The target is a DUF2170 family protein.

Target sequence: MPSPNWTPSTLYDALASGVSVSSFAFDVTLLDQQDAIRVVLPAMGDLKIYIAVVNDVVVVDSALVPAEAVSDAQAFNAAVLSSRSLFPLSAIGLETDADGTGHYVMYGSLHAGSDLATVLTEIFTLATNVQTAAATFQSFFKQQDSL

Starting minibinder: MSIEDKYLEFLRELFGPEKVDKSYKKAKKLIKEEDIPEKYFMGLLMIFLLNGINLDEKTIKKIKKIIKKFK

Predicted complex (target, then binder):
Amino acid sequence: MPSPNWTPSTLYDALASGVSVSSFAFDVTLLDQQDAIRVVLPAMGDLKIYIAVVNDVVVVDSALVPAEAVSDAQAFNAAVLSSRSLFPLSAIGLETDADGTGHYVMYGSLHAGSDLATVLTEIFTLATNVQTAAATFQSFFKQQDSL
Amino acid sequence: MSIEDKYLEFLRELFGPEKVDKSYKKAKKLIKEEDIPEKYFMGLLMIFLLNGINLDEKTIKKIKKIIKKFK
Repeated sequence: MPSPNWTPSTLYDALASGVSVSSFAFDVTLLDQQDAIRVVLPAMGDLKIYIAVVNDVVVVDSALVPAEAVSDAQAFNAAVLSSRSLFPLSAIGLETDADGTGHYVMYGSLHAGSDLATVLTEIFTLATNVQTAAATFQSFFKQQDSL
Repeated sequence: MSIEDKYLEFLRELFGPEKVDKSYKKAKKLIKEEDIPEKYFMGLLMIFLLNGINLDEKTIKKIKKIIKKFK
């Protein structure tokens, strides 16, 4: 008998139960208006990971960099496309909001029948990949003081 | 305990200590042998963790080429 698919509320309940026993701090919030879950990782600079359950798909998503912070978009896009083997279980995409403002995100998708351990693996793999992507592509980001 | 150490301990809970420790050794060895910047350590750890320690030489070469491109 296959497991029931996640809904936003059942996935939230499972993740919230994990918070109370986890050795690494993370905060989980159910965002009522969006039927979305927000995970915050305080030790990773308050990194925010958003989880949506749409039909049979769990989508896990995190912001990488605003498009306006990238100094050469064409070169950056080429670098992203040619570097996918650095980011297992995740992809980088460009989202555009209603006013035309772009933001690069990292994301991954799972079938909603995936067990909790698989969902946790996706969440924390994405968190690690965001850190790696920021480090890998930092030369494309508009001027920072020397490191 | 550093933030990296706390996260490594959490990964041990999630994936099991043996997998994480083997992947840790593989990633540190690769960084040292190939003179890869330490900022790539956690990413390499995750690559070995998810693909296993038997990641083939072609894939490792590809990853090294990408990292060297963006030093």

Nothing here has been tested at the bench: the structures, and every change in binding, are a model's predictions.

The first mutant of the binder has phenylalanine in place of Tyr7, methionine in place of Phe10 and methionine in place of Lys69. It is predicted to bind worse than the starting design, which remains the working design. Tyr7 and Phe10 originally lie against the target's Phe24 and Phe124, and Tyr7 also hydrogen bonds to Thr128 and the Phe124 backbone. The mutations remove a hydroxyl and an aromatic ring, but the mutant cannot be placed reliably, so the cause is uncertain.

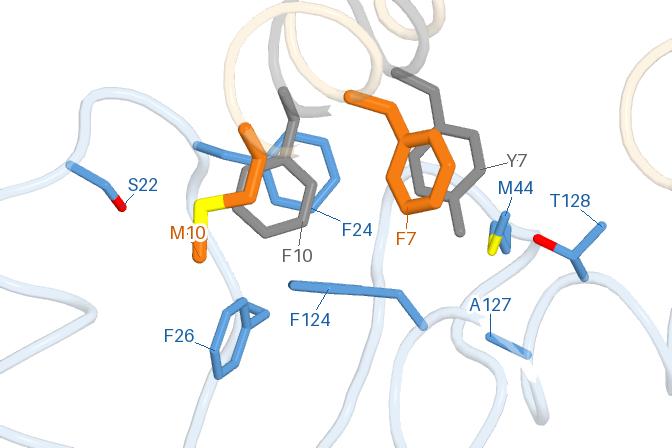
Phenylalanine in place of Tyr7 and methionine in place of Phe10 near the target's Phe24, Phe124 and Thr128, with old side chains gray, new ones orange and target residues blue. In every panel, a dashed line is a polar contact in that particular model; the text counts only contacts that most of the models share.

Lysine in place of Phe10, leucine in place of Phe15 and alanine in place of Leu50 are together predicted to weaken binding greatly. In the working design, Phe15 rests on the target's Thr121, and Leu50 on its Pro88, Leu89 and Thr125. No dependable pose emerges, though shrinking two hydrophobic side chains and bringing a charge to an aromatic patch could all be costly.

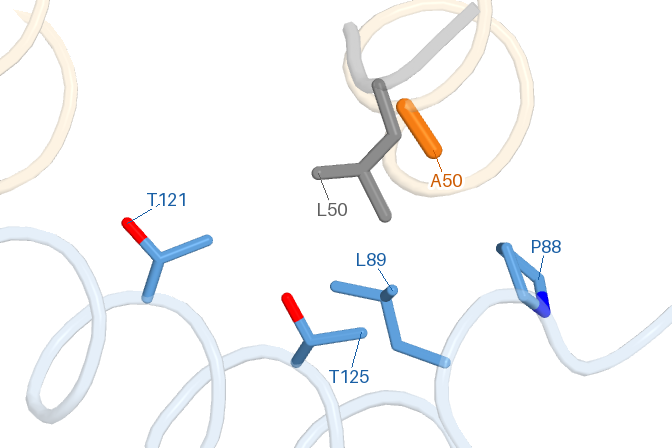
Alanine in place of Leu50, overlaid on the earlier pose, with the target's Pro88, Leu89 and Thr125.

With leucine in place of Tyr7, proline in place of Lys39 and threonine in place of Ile66, the binder is predicted to bind far worse. Lys39 normally hydrogen bonds to the backbone of the target's Ala135, and Ile66 touches its Ser83. Proline cannot donate that bond, and threonine is smaller and more polar than isoleucine, but without a trustworthy pose neither can be blamed.

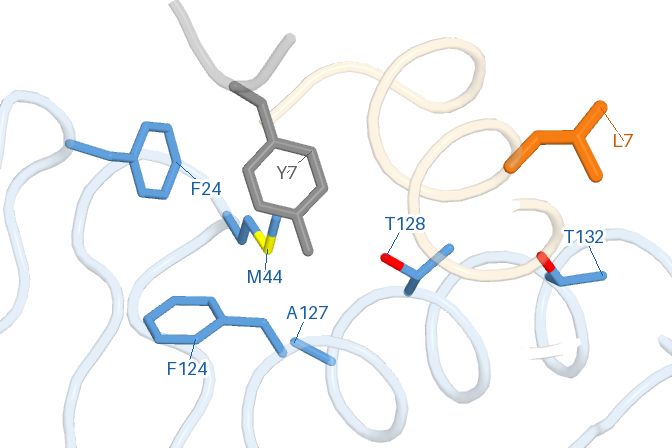
Leucine in place of Tyr7, overlaid on the earlier pose, with the target's Phe24, Met44, Phe124 and Thr128.

Valine in place of Ile3, paired with isoleucine in place of Lys39, is predicted to be beneficial, and this mutant becomes the working design. Val3 keeps the contact with the target's Ala43 and adds one with its Phe24. Ile39 gives up the hydrogen bond but still lies against the target's Ala135. That bond thus appears dispensable, and nonpolar packing at either site may explain the gain.

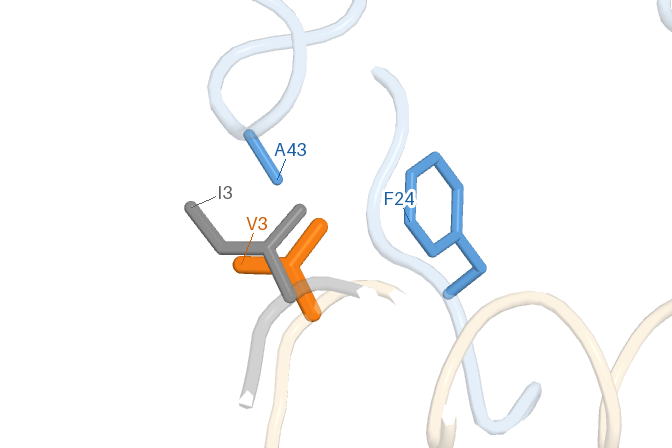
Valine in place of Ile3, beside the target's Phe24 and Ala43.

The next mutant carries glutamine in place of Lys6, histidine in place of Phe15 and glutamine in place of Thr59. It is expected to reduce affinity and is set aside. Gln6 only grazes the target's Phe24, on which the lysine rested, and position 59 makes no lasting contact either way. His15 gains a hydrogen bond to the target's Thr121, which may not repay the cost of burying a more polar ring. The binder's Ile63 also loses touch with the target's Ser85.

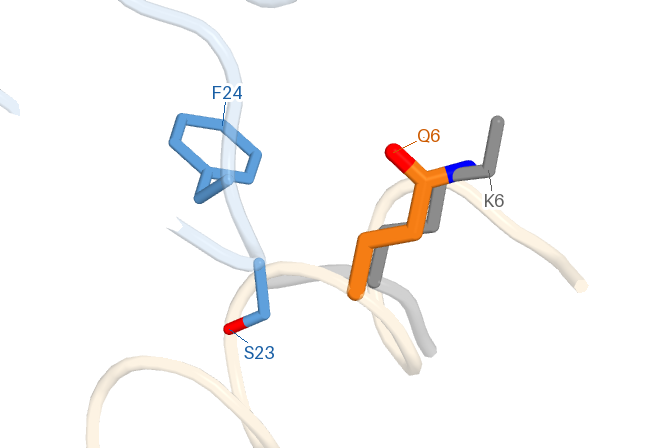
Glutamine in place of Lys6, near the target's Ser23 and Phe24.

Glutamine in place of Lys6 returns, now with glutamine in place of Tyr7 and glutamate in place of Lys62. The combination is predicted to strengthen binding greatly, and all three mutations are carried forward. Both glutamines lie against the target's Phe24, and Gln7 also meets its Phe124, although the tyrosine's hydrogen bonds are gone. Glu62 only brushes the target's Ser82 and Ser85. Elsewhere, the binder's Phe10 reaches the target's Phe26, Leu11 reaches Phe124, and Tyr40 hydrogen bonds to Thr136, while Val3 and Met46 give up some packing. Removing the bulky tyrosine may let the first helix settle differently, but no single mutation can be credited.

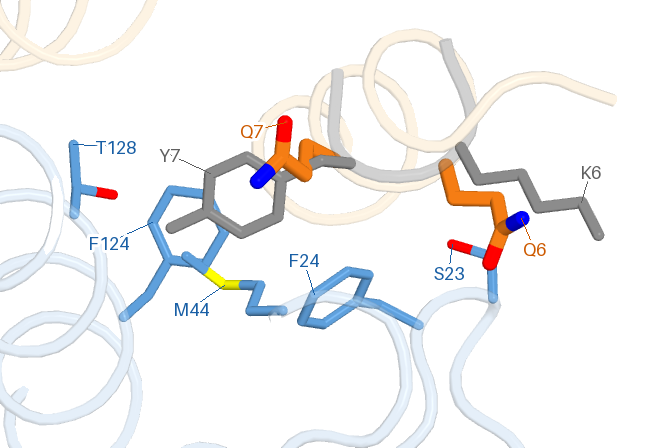
Glutamine in place of both Tyr7 and Lys6, with the target's Phe24, Met44, Phe124 and Thr128.

Aspartate in place of Glu13, arginine in place of Gly43 and alanine in place of Ile47 are predicted to be strongly deleterious as a set. The shorter Asp13 loses a hydrogen bond to the target's Ser23, and Ala47 no longer reaches its Leu86 and Pro88. Arg43 stretches over to those two residues and bonds to the target backbone, yet the binder's Ile63 and Ile67 lose their contacts with the same region. A long, charged side chain seems a poor substitute for compact hydrophobic packing here.

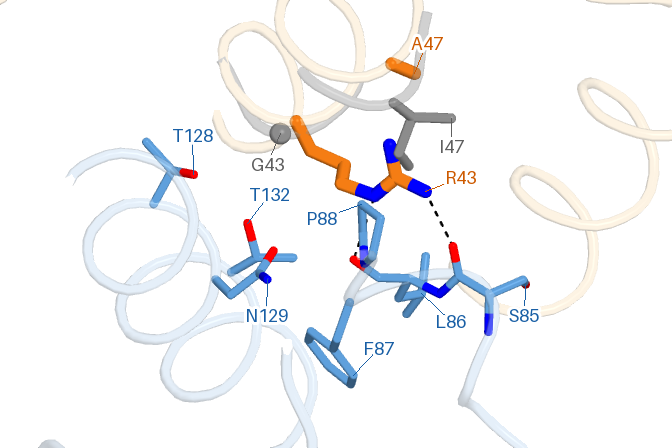
Arginine in place of Gly43 and alanine in place of Ile47, with the target's Ser85, Leu86 and Pro88.

A mutant with alanine in place of Gln6 and tyrosine in place of Phe10 is predicted to bind much worse. Ala6 still touches the target's Phe24, whereas Tyr10 keeps Phe24 and Phe124 but loses Phe26. The added hydroxyl may fit badly among these rings, although the smaller side chain at position 6 could contribute.

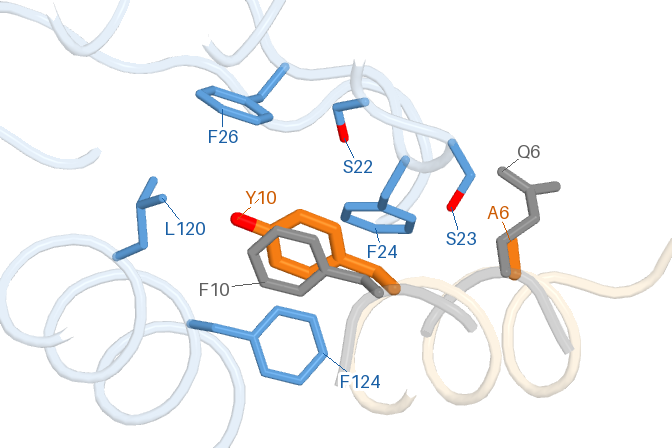
Tyrosine in place of Phe10 and alanine in place of Gln6, with the target's Phe24, Phe26 and Phe124.

Combining tyrosine in place of Gln6, glutamine in place of Glu9 and alanine in place of Met46 is expected to reduce affinity sharply. Glu9 hardly meets the target, but Gln6 and Met46 lie against its Phe24 and Phe124, respectively. Crowding at the first ring or a gap at the second is plausible, though the pose is too uncertain to tell.

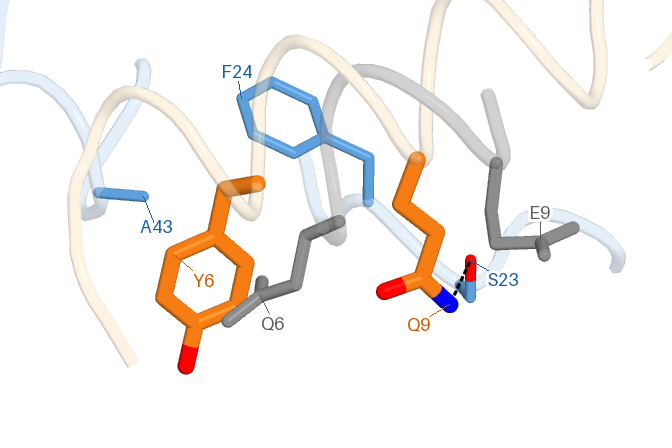
Tyrosine in place of Gln6 and glutamine in place of Glu9, near the target's Ser23 and Phe24.

Glycine in place of Phe10, with leucine in place of Met46, is predicted to weaken binding severely. Both original side chains touch the target's Phe124, and the mutant finds no convincing pose. Glycine removes an entire ring and tends to loosen helices, making it the likelier culprit, but branched leucine may also fit less well than flexible methionine.

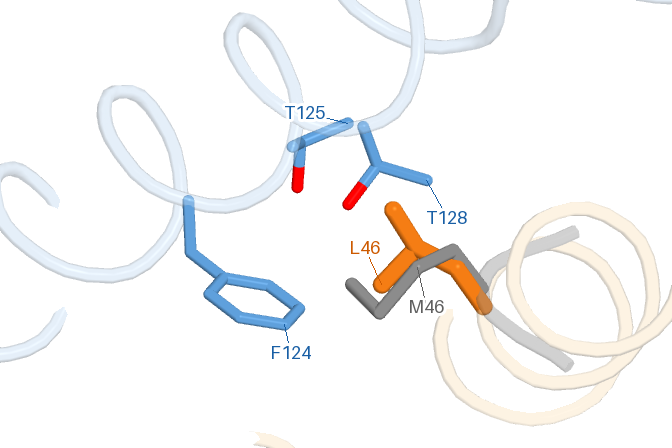
Leucine in place of Met46, overlaid on the earlier pose, with the target's Phe124, Thr125 and Thr128.

Given phenylalanine in place of Tyr40, tyrosine in place of Glu62 and leucine in place of Phe70, the binder is predicted to bind far worse. Phe40 cannot keep the hydrogen bond to the target's Thr136. Phe70 sat among the target's Ala79, Thr136, Phe137 and Phe140, while Leu70 merely skims its Ser139. Tyr62 adds hydrogen bonds to the backbone of the target's Ser82 and Ser83, but these apparently cannot offset the lost bond and aromatic packing.

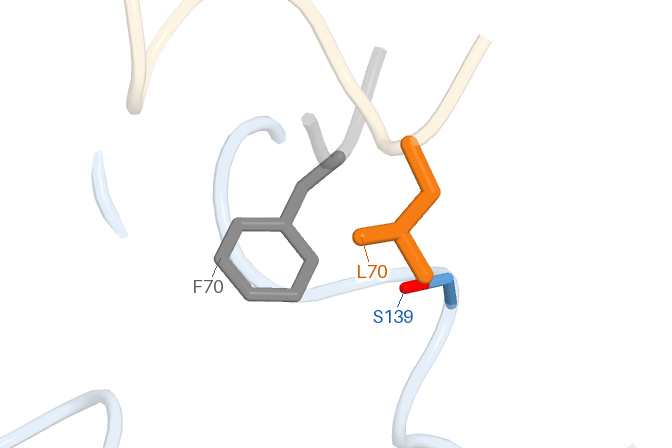
Leucine in place of Phe70, with the old binder overlaid on the new pose, near the target's Ser139.

Another mutant brings tryptophan in place of Phe10, asparagine in place of Met42 and histidine in place of Ile47. It is predicted to be highly deleterious. Trp10 retains the aromatic contacts and adds the target's Leu120, so lost contact there is not the explanation. Asn42 gives up methionine's packing against the target's Phe124 and Thr128, and His47 trades contact with its Leu86 for a hydrogen bond to the Ser85 backbone. Lost hydrophobic cover or an oversized ring could be responsible.

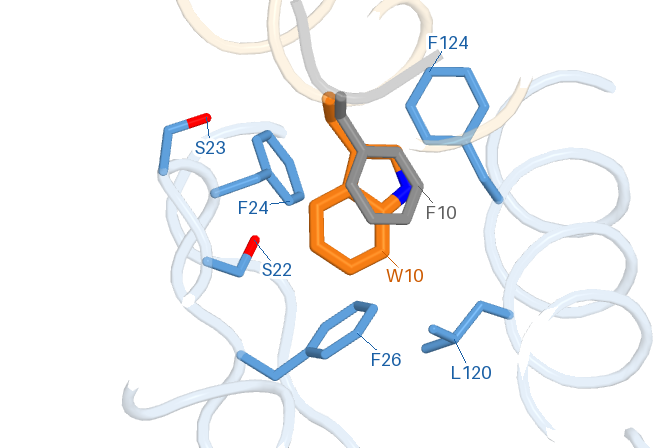
Tryptophan in place of Phe10, among the target's Phe24, Phe26, Leu120 and Phe124.

Threonine in place of Ser2, proline in place of Gly43 and asparagine in place of Ile53 are together expected to enhance affinity, and all three enter the working design. Positions 2 and 53 lie in loops and make no sustained contact before or after. Pro43 sits against the target's Thr128 and Thr132, which glycine scarcely reached. Its compact ring may fill a shallow space and stiffen the backbone, though the loop mutations could help indirectly.

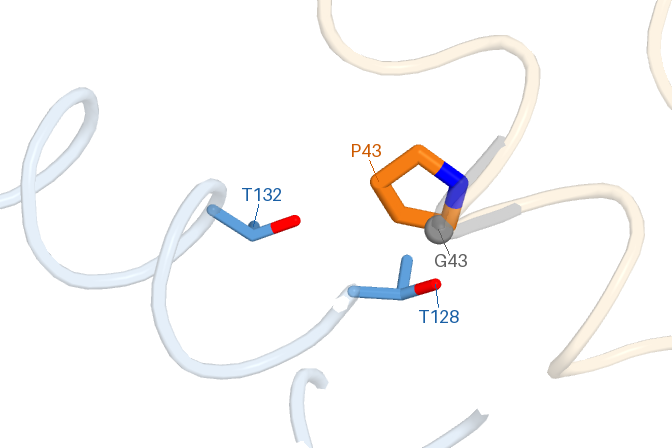
Proline in place of Gly43, against the target's Thr128 and Thr132.

The pairing of aspartate in place of Asn54 and valine in place of Ile67 is predicted to weaken binding markedly. Position 54 stays clear of the target. Ile67 rests on the target's Leu86, and valine, one carbon shorter, almost loses touch with it. That gap is the visible change, although the new charge may also matter.

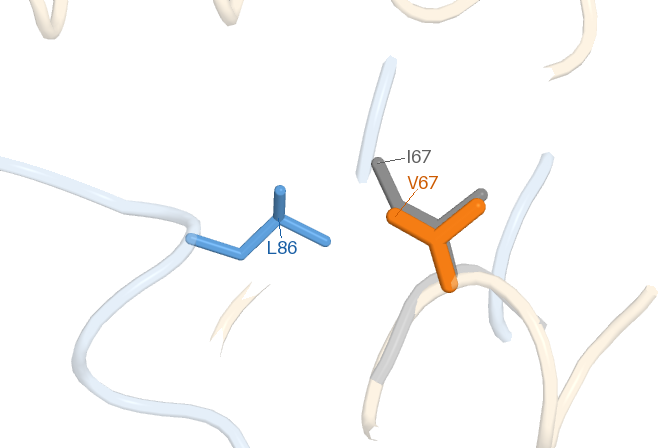
Valine in place of Ile67, beside the target's Leu86.

Valine in place of Ile67 appears again, alongside isoleucine in place of Leu14, and this mutant is predicted to bind far worse. Val67 again falls short of the target's Leu86, while Ile14, branching nearer the backbone, keeps the target's Leu120 but loses Ala117. Two large losses sharing Val67 suggest that length matters there, though it is never tested alone.

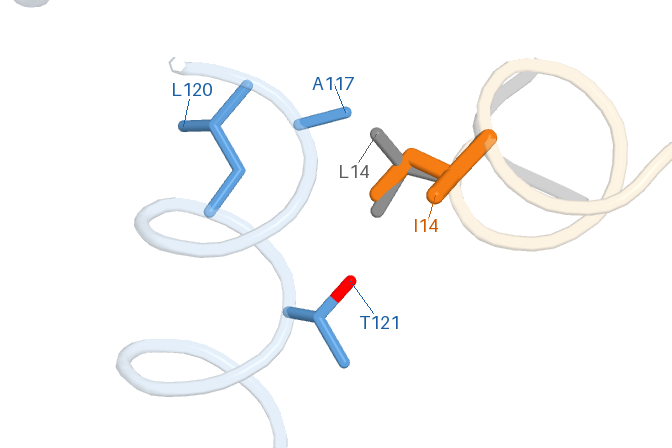
Isoleucine in place of Leu14, with the target's Ala117, Leu120 and Thr121.

Glutamine in place of Leu11, valine in place of Pro43 and tyrosine in place of Ile66 are expected to reduce affinity greatly. The original residues cover the target's Phe124, its Thr128 and Thr132, and its Ser83 and Leu86, respectively. Polarity, shape and bulk change at once, and with no reliable pose their effects cannot be separated.

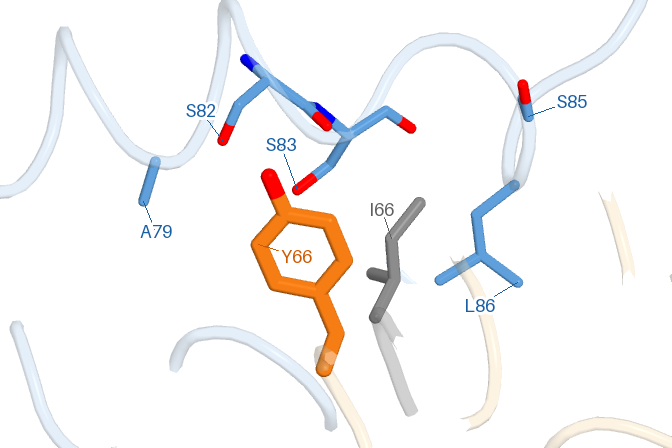
Tyrosine in place of Ile66, overlaid on the earlier pose, with the target's Ser82, Ser83 and Leu86.

A mutant with leucine in place of Val3, histidine in place of Ile47 and leucine in place of Ile60 is predicted to be roughly neutral and is not adopted. Leu3 adds contacts with the target's Phe24 and Met44, and position 60 has no steady partner. His47 again exchanges the target's Leu86 for a bond to the Ser85 backbone. Gains and losses may cancel, and histidine's apparent tolerance here points toward Trp10 or Asn42 as the earlier problem.

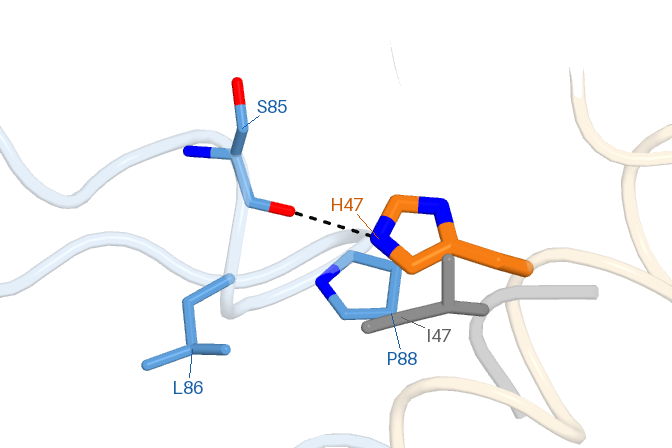
Histidine in place of Ile47, with the target's Ser85, Leu86 and Pro88.

The best design overall carries Thr2, Val3, Gln6, Gln7, Ile39, Pro43, Asn53 and Glu62. It has a confidently modelled interface and is predicted to bind far better than the starting design.

Final sequence: MTVEDQQLEFLRELFGPEKVDKSYKKAKKLIKEEDIPEIYFMPLLMIFLLNGNNLDEKTIKEIKKIIKKFK

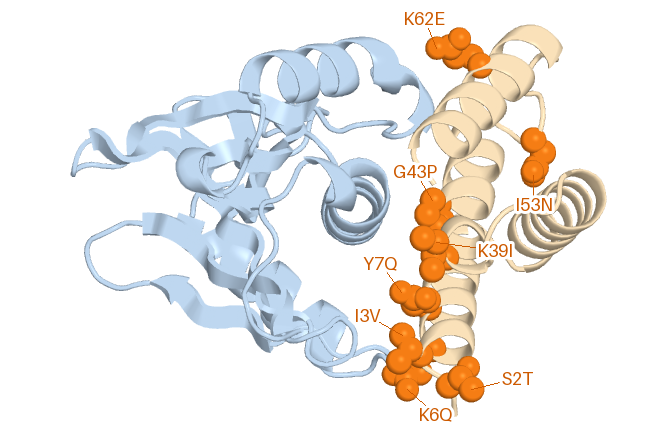
The final complex, with the target pale blue, the binder pale orange and side chains that differ from the start as orange spheres.

Since every mutation is tested in company, the preferences are inferences. On the target's aromatic patch of Phe24, Phe26 and Phe124, the predictions favor the binder's Phe10, flanked by glutamines at 6 and 7 and hydrophobic Leu11, Met42 and Met46. Leu14 and Phe15 extend this cover to the target's Ala117, Leu120 and Thr121. Around the target's Leu86, Pro88 and Leu89, they favor full-sized aliphatic side chains at binder positions 47, 50, 66 and 67, with histidine a possible alternative at 47. Compact Pro43 suits the target's Thr128 and Thr132, Tyr40 supplies a hydrogen bond to its Thr136, and Phe70 offers a ring to its Phe137 and Phe140.

The predictions argue against replacing Phe10 or Phe70, shortening the hydrophobic side chains, or putting a long, charged residue at position 43. They give little support to gaining a hydrogen bond at the expense of close nonpolar packing.